# Nanobody substitutions at a helical site on a HEAT repeat protein

A histidine on a helix, with a glutamate beside it and leucine and isoleucine side chains nearby, marks this site on a HEAT repeat domain-containing protein from Streptomyces. The binder is a 120-residue nanobody. All structures and changes in binding described here are computed, not measured.

Target sequence, possibly one domain of the protein: MSSDDYASLSCEELRKILILADHEQDAGTVQIILRILANRHQPVKQALVDWAQQDPATSKSIAVVVNEALKGPVNCH

Starting nanobody: QVQLQESGGGLVQPGGSLRLSCTASESILIFSSIGWYRQISGKERELVARISILSGSTDYSDSVKGRFTITRDNTKNTVYLQMNSLKRGDTAVYYCNARLLLDDEYRDIWGQGTQVTVSS

Structure prediction before any mutation:
């Protein structure tokens, strides 16, 4: 799957795919979805920056972090 | 809720071809896999073909291998079953199935079924 396959999808669809891909350990798909969401939605981009600075021993999974950022007050389209 | 709509069934002569379609109410990229099962009258539902959505890997029953092809069209939210060289033994109700990850559990979603009849 290429990034073109995902580019037209809604944020809600991308969220579902991210959770599935993370659950199935498909790191390639995870990275594609993260880039699309971060480019489209600043709260996701900021959450990923914050996540990267956390102690790996205590950090939440990337899918959890992104899912929480998508539930914030700013809508992702 | 996610729904699956099947189409393309009908009556066909032995040696003929049909293409079944399964269209989802959301992008098929949200599913772990989508496949086709069939129920021959008096028998249990059996796998025909399945495609793993993220990997693109396919799985076919031995009885259809080389004759049937499962493909997907992401832009139409549709999975197809191309059925060539049909035999009387392929007569069945064909069901679309999708596996969806929901609340950390895989769930099966089924279509309503479409009749395929191979007869002279």
């Amino acid at each position: 799957m290429s990034s073109d396959d995902y580019a037209s999808l809604s944020c809600e669809e991308l969220r579902k795919i991210l959770i599935l891909a993370d659950h199935e350990q498909d790191a390639g798909t995870v990275q594609i979805i993260l880039r699309i969401l971060a480019n489209r939605h600043q709260p996701v981009k900021q959450a990923l920056v914050d996540w990267a600075q956390q102690d790996p021993a205590t950090s939440k999974s990337i899918a959890v972090v992104v899912n929480e950022a998508l539930k914030g007050p700013v809508n992702c389209h | 809720q996610v729904q699956l709509q099947e189409s393309g069934g009908g009556l066909v002569q032995p040696g003929g071809s049909l293409r079944l379609s399964c269209t989802a109410s959301e992008s098929i990229l949200i599913f772990s896999s989508i496949g086709w099962y069939r129920q021959i009258s008096g028998k249990e539902r059996e796998l025909v073909a399945r495609i793993s959505i993220l990997s693109g890997s396919t799985d076919y029953s031995d009885s259809v291998k080389g004759r049937f092809t499962i493909t997907r069209d992401n832009t139409k939210n549709t999975v197809y079953l191309q059925m060539n060289s049909l035999k009387r033994g392929d007569t069945a109700v064909y069901y679309c199935n999708a596996r969806l990850l929901l609340d950390d559990e895989y769930r099966d979603i089924w279509g309503q079924g479409t009749q395929v009849t191979v007869s002279s």

Numbering is sequential along each chain and follows no antibody scheme. All substitutions are in the binder. At the start, its CDR1 loop lies against the target's N-terminal region and the helix running from Glu13 to Glu24. CDR2 meets target Leu20, and CDR3 covers Ile19, Leu20 and His23.

## 1. I30A and I53P

With I30A and I53P, predicted engagement with the target fades sharply, and no reliable binding pose emerges. Ile30 in CDR1 rests against target Glu13, Lys16 and Ile17, while Ile53 in CDR2 makes no stable contact. Alanine may leave a gap against the helix, but the two effects cannot be separated here.

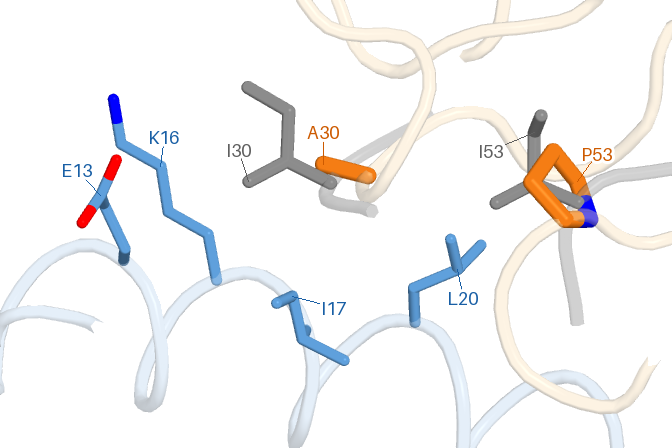
I30A and I53P near target Glu13, Lys16, Ile17 and Leu20, with old side chains gray, new ones orange and target residues blue. Here and below, any dashes link polar atoms that lie close in one sampled model; the discussion ignores those that don't recur across predictions.

## 2. F31T and L54P

Given F31T and L54P, predicted binding drops steeply, leaving the pose uncertain. Phe31 in CDR1 grazes target Leu20, and Leu54 in CDR2 sits against it. Smaller side chains may uncover that leucine, or proline may distort CDR2. Neither substitution is tested alone.

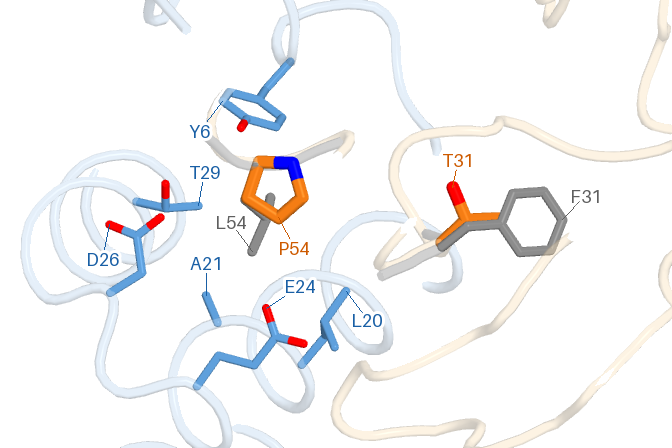
F31T and L54P overlaid on the earlier pose, near target Tyr6, Leu20, Ala21, Glu24, Asp26 and Thr29.

## 3. Y106A

The binder carrying Y106A falls far below the best design so far in modelled binding and has no dependable pose. Tyr106 in CDR3 lies against target His23 and hydrogen-bonds to both His23 and Glu24. Alanine has neither ring nor hydroxyl, which probably accounts for the loss.

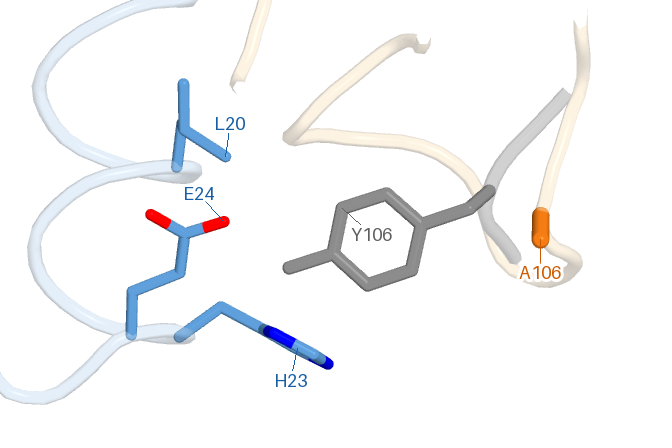
Y106A overlaid on the earlier pose, near target Leu20, His23 and Glu24.

## 4. E26K

Modelling E26K suggests much poorer binding, with no trustworthy placement on the target. Glu26 in CDR1 forms a salt bridge with target Lys16. Reversing the charge removes that attraction and would bring two positive groups together.

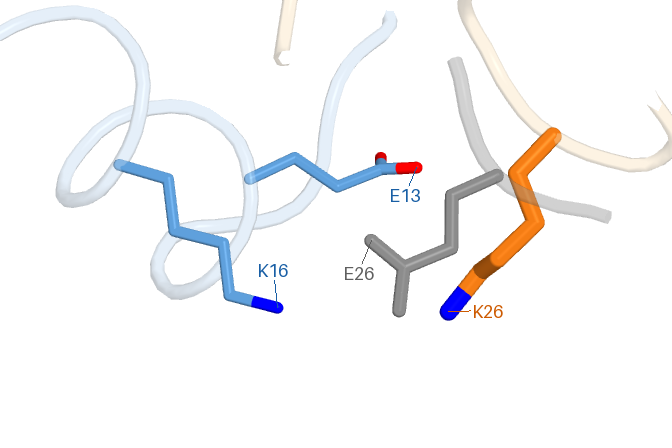
E26K near target Glu13 and Lys16.

## 5. L101D

The L101D variant's predicted engagement weakens greatly, and its pose is unresolved. Leu101 in CDR3 covers target Ile19, Leu20 and His23. Aspartate is shorter and charged, so burying it against this largely nonpolar patch is probably costly.

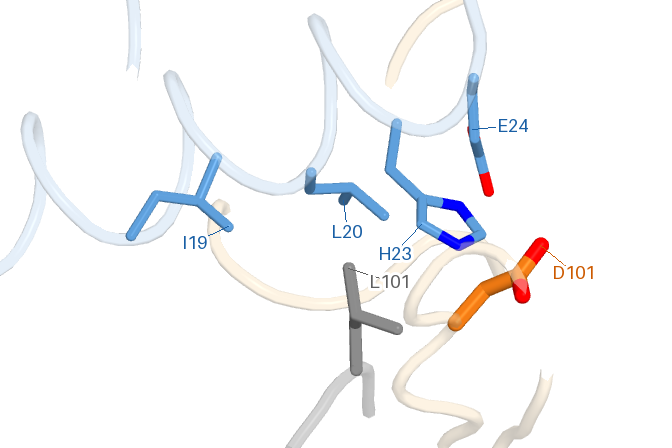
L101D overlaid on the earlier pose, near target Ile19, Leu20, His23 and Glu24.

## 6. L101T

With L101T, computed binding falls a long way, again without a credible pose. Threonine is neutral, so charge cannot be the only concern at this position. Its short, partly polar side chain probably cannot cover target Ile19, Leu20 and His23 as leucine does.

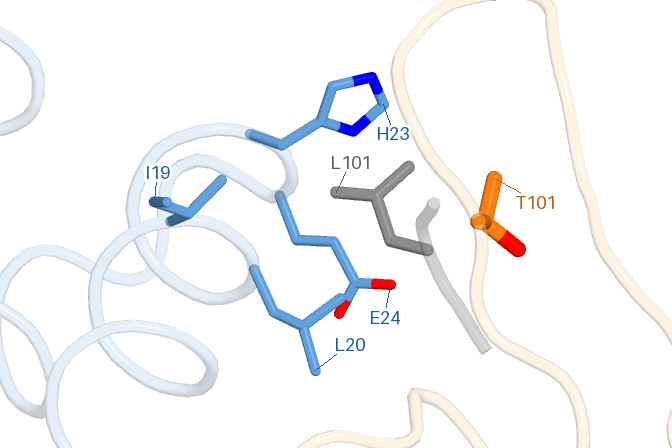
L101T overlaid on the earlier pose, near target Ile19, Leu20, His23 and Glu24.

## 7. L29F and I34V

The binder carrying L29F and I34V is predicted to trail the best design so far by a wide margin, with no settled pose. Leu29 in CDR1 nestles among target Met1, Asp5, Tyr6 and Ile17, whereas Ile34 has no lasting target contact. Phenylalanine may crowd that space, although valine could also disturb the nanobody's own packing.

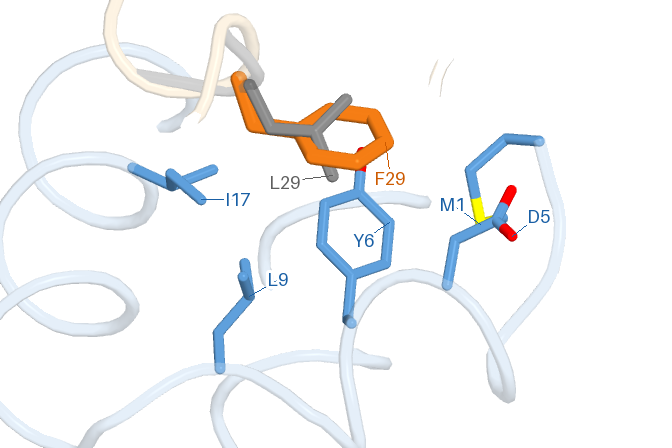
L29F near target Met1, Asp5, Tyr6, Leu9 and Ile17.

## 8. L101P

Calculations on L101P suggest far weaker binding and yield no reliable pose. Proline lacks leucine's reach toward target Ile19, Leu20 and His23, and it restricts the CDR3 backbone. Either effect could explain the result.

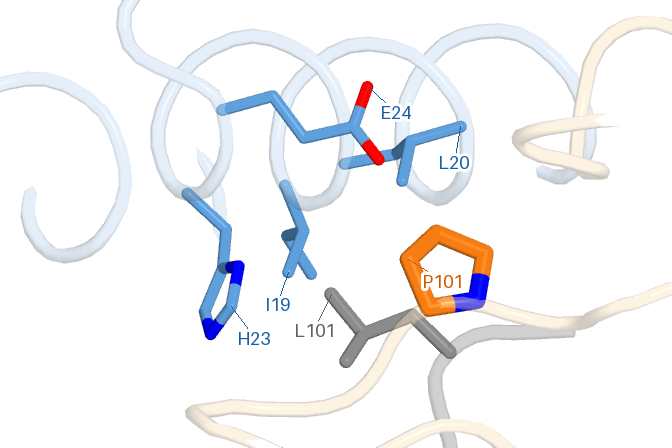
L101P overlaid on the earlier pose, near target Ile19, Leu20, His23 and Glu24.

## 9. S32P

The S32P variant's modelled engagement declines sharply, and its placement is uncertain. Ser32 in CDR1 hydrogen-bonds to target Glu24. Proline has no hydroxyl or backbone NH to donate such a bond, and it may also reshape the loop.

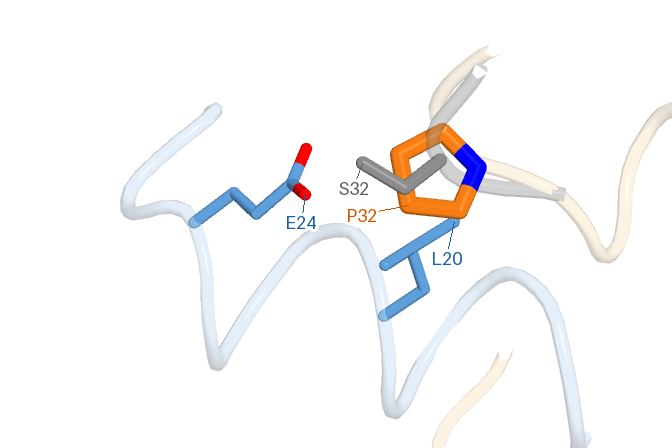
S32P overlaid on the earlier pose, near target Leu20 and Glu24.

## 10. L29R and I30W

Given L29R and I30W, predicted binding drops heavily, with no dependable pose. The original binder residues both contact target Ile17, from within the same short stretch of CDR1. Arginine brings charge to this nonpolar contact and tryptophan adds considerable bulk, so either or both may fit poorly.

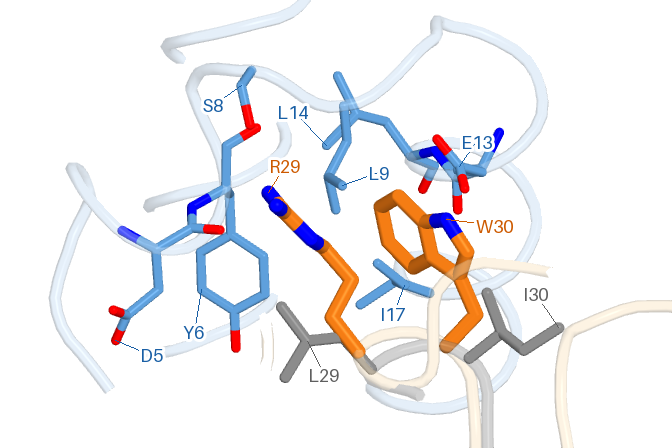
L29R and I30W overlaid on the earlier pose, near target Tyr6, Leu9, Glu13 and Ile17.

## 11. L29V

The binder carrying L29V greatly underperforms the best design so far in computed binding and lacks a clear pose. Valine is hydrophobic but shorter than leucine, and it branches closer to the backbone. The space among target Met1, Asp5, Tyr6 and Ile17 therefore seems to select for shape as well as nonpolar character.

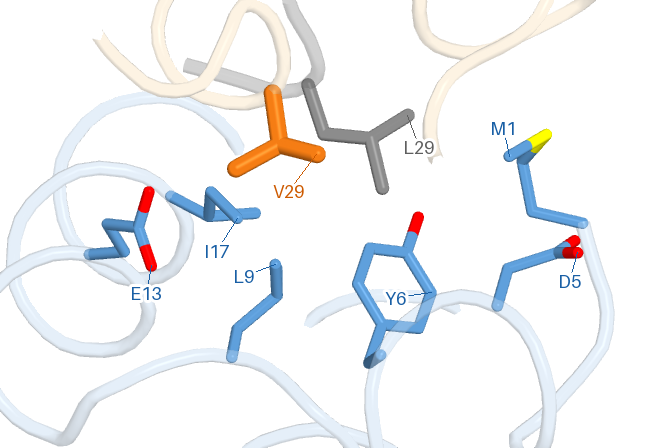
L29V overlaid on the earlier pose, near target Met1, Asp5, Tyr6 and Ile17.

## 12. E26W

Modelling E26W points to much poorer binding, with the pose left in doubt. Tryptophan cannot replace glutamate's salt bridge to target Lys16. Since both a positive and a neutral replacement fare badly, the acidic group itself probably matters.

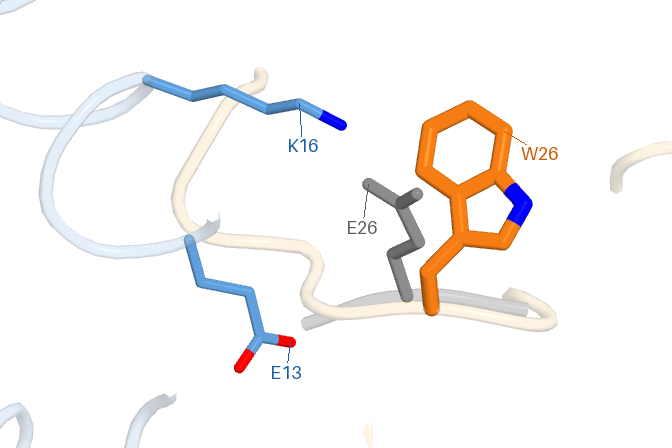
E26W overlaid on the earlier pose, near target Glu13 and Lys16.

## 13. Y106H

The Y106H variant's predicted engagement fades markedly, and no convincing pose is found. Histidine is aromatic and can form hydrogen bonds, but it is shorter than tyrosine. It probably cannot lie against target His23 while also bonding to His23 and Glu24.

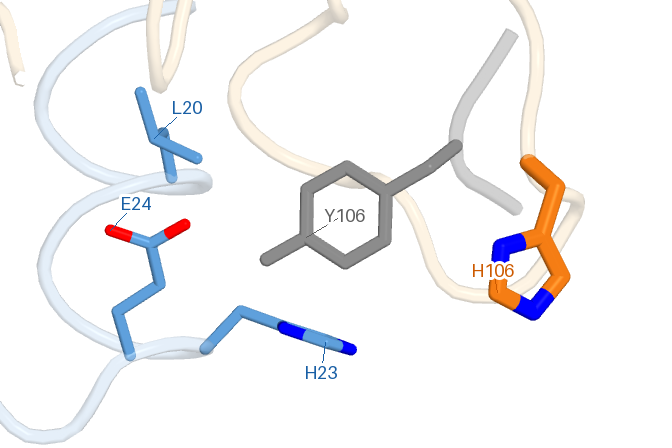
Y106H overlaid on the earlier pose, near target Leu20, His23 and Glu24.

## 14. I30Q and L101T

With I30Q and L101T, modelled binding falls steeply and the pose is unresolved. Glutamine puts a polar amide where Ile30 meets target Glu13, Lys16 and Ile17. L101T alone already causes a large predicted loss, so this variant shows only that I30Q does not rescue it. The starting nanobody remains the best design so far.

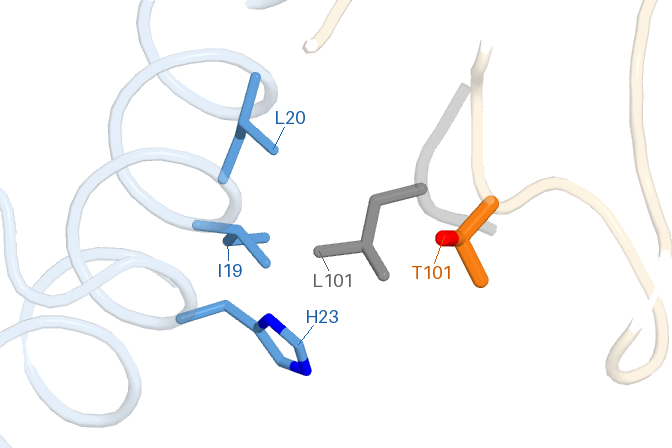
L101T overlaid on the earlier pose, near target Ile19, Leu20 and His23.

## 15. L54R

The binder carrying L54R far outperforms the best design so far in predicted binding. Leu54 rests on target Leu20 alone, whereas Arg54 lightly brushes Met1, Tyr6, Leu20, Glu24, Asp26 and Thr29. Binder Ser32 and Tyr106 also gain contact with Leu20.

The long, positive side chain plausibly suits the acidic Glu24 and Asp26, although no salt bridge is evident in this model. Leucine is evidently not required here, so the loss in variant 2 may reflect proline or F31T. L54R is carried forward.

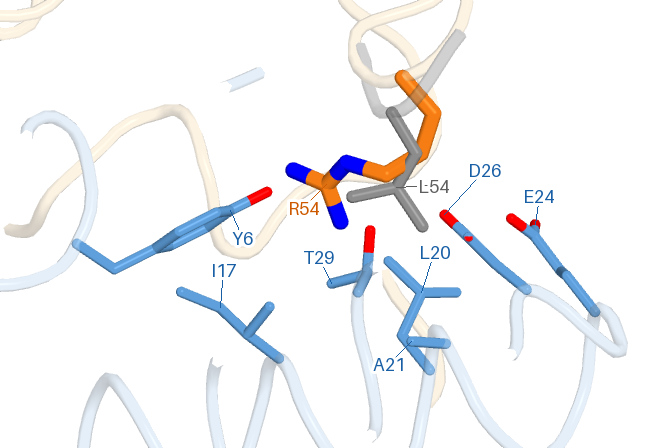
L54R near target Tyr6, Leu20, Ala21, Glu24, Asp26 and Thr29.

## 16. I53P

Modelling I53P on the L54R design suggests better binding. Neither isoleucine nor proline holds a stable target contact, but neighboring Arg54 now settles against target Ala21. Binder Leu29 loses its contact with Asp5, and Tyr106 loses its contact with Leu20.

Proline may stiffen CDR2 in a shape that positions the arginine well. The result also casts suspicion on I30A in variant 1, although that variant lacks Arg54. I53P is retained.

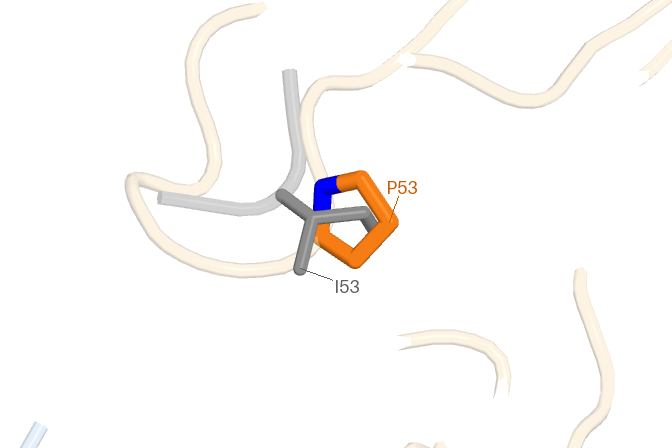
I53P, with no target residue close enough to be drawn.

## 17. L100Q and L102R

With L100Q and L102R added, predicted engagement with the target strengthens. Neither original leucine, on either side of Leu101 in CDR3, makes a lasting target contact. Gln100 only grazes target Lys16, and Arg102 has no stable partner on the target. These contacts do not explain the gain, and neither substitution can be credited alone. Both are carried forward.

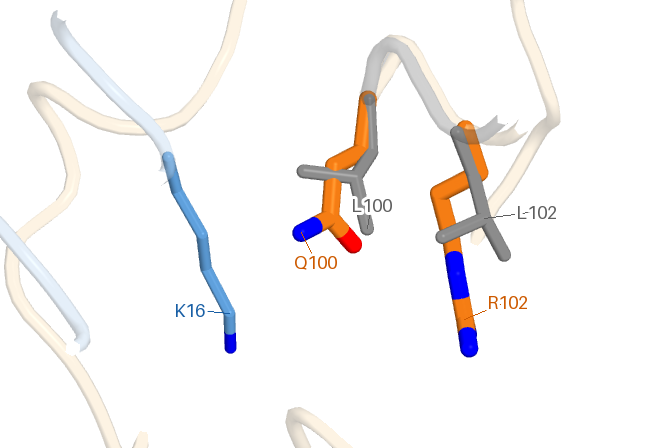
L100Q and L102R, with target Lys16.

## 18. L101M

Given L101M, predicted binding stays about level. Methionine keeps leucine's contacts with target Leu20 and His23 but loses the one with Ile19. A flexible nonpolar side chain of similar size appears sufficient. It offers no clear advantage, so Leu101 stays.

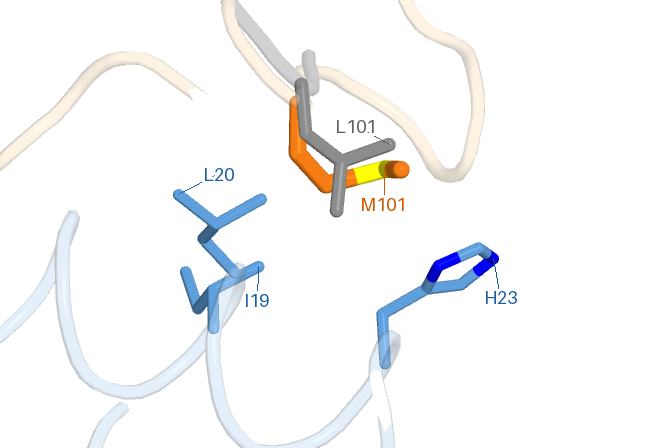
L101M near target Ile19, Leu20 and His23.

## 19. L101K

The binder carrying L101K falls well behind the best design so far in modelled binding, by a large margin. Like methionine, lysine contacts target Leu20 and His23 but not Ile19. In addition, binder Tyr106 loses its hydrogen bond to target Glu24. The comparison suggests that length is not enough, and that a charged tip suits this patch poorly and may disturb nearby bonding. Leu101 is kept.

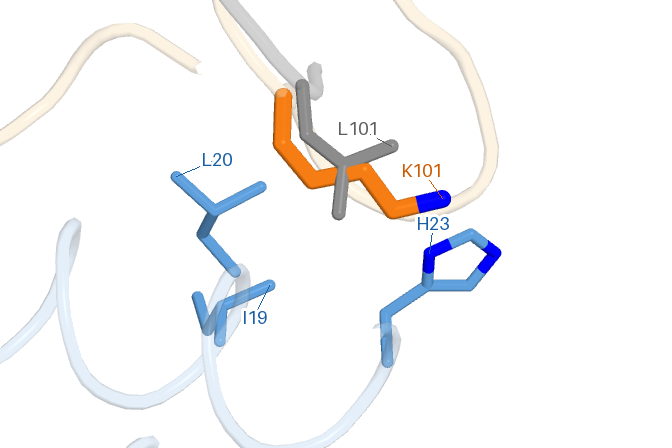
L101K near target Ile19, Leu20 and His23.

## The best design

Variant 17 is the best overall, combining I53P, L54R, L100Q and L102R. It is predicted to bind far better than the starting nanobody, and its interface is modelled with confidence.

Final sequence: QVQLQESGGGLVQPGGSLRLSCTASESILIFSSIGWYRQISGKERELVARISPRSGSTDYSDSVKGRFTITRDNTKNTVYLQMNSLKRGDTAVYYCNARQLRDDEYRDIWGQGTQVTVSS

In this complex, binder Arg54 rests on target Ala21 and forms salt bridges with Glu24 and Asp26. Binder Glu26 keeps its salt bridge to Lys16, despite lying near the like charge of target Glu13. Binder Ser27 contacts Leu9 and Glu13, with a backbone hydrogen bond to the latter.

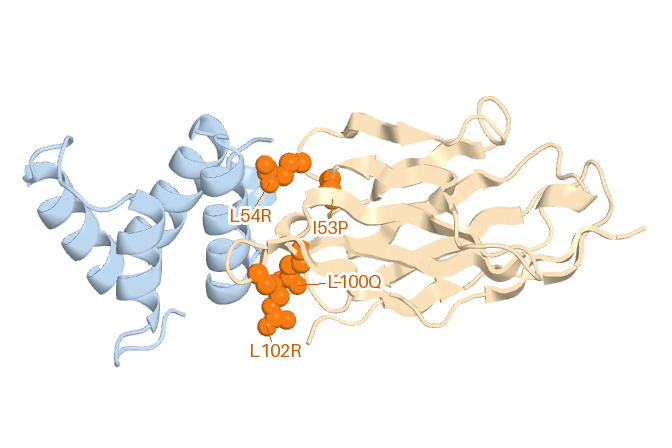
The final complex, with the target pale blue, the binder pale orange and side chains that differ from the start as orange spheres.

## What the target wants from a binder

The predictions favor close-fitting nonpolar contacts flanked by complementary charges. Binder position 29 prefers leucine against target Met1, Tyr6 and Ile17. Position 101 takes leucine or methionine against Leu20 and His23. Isoleucine at 30 is worth keeping against Glu13, Lys16 and Ile17, although it is only ever changed alongside another residue.

The favored polar contacts are glutamate at 26 for target Lys16, arginine at 54 for Glu24 and Asp26, and tyrosine at 106 for His23 and Glu24. Proline at 53 helps in the presence of Arg54, and Gln100 and Arg102 help as a pair, all with little or no direct target contact.

The predictions argue against short or charged side chains at 101, valine at 29, removing the acid at 26, shrinking Tyr106, and placing proline at 32 or 101.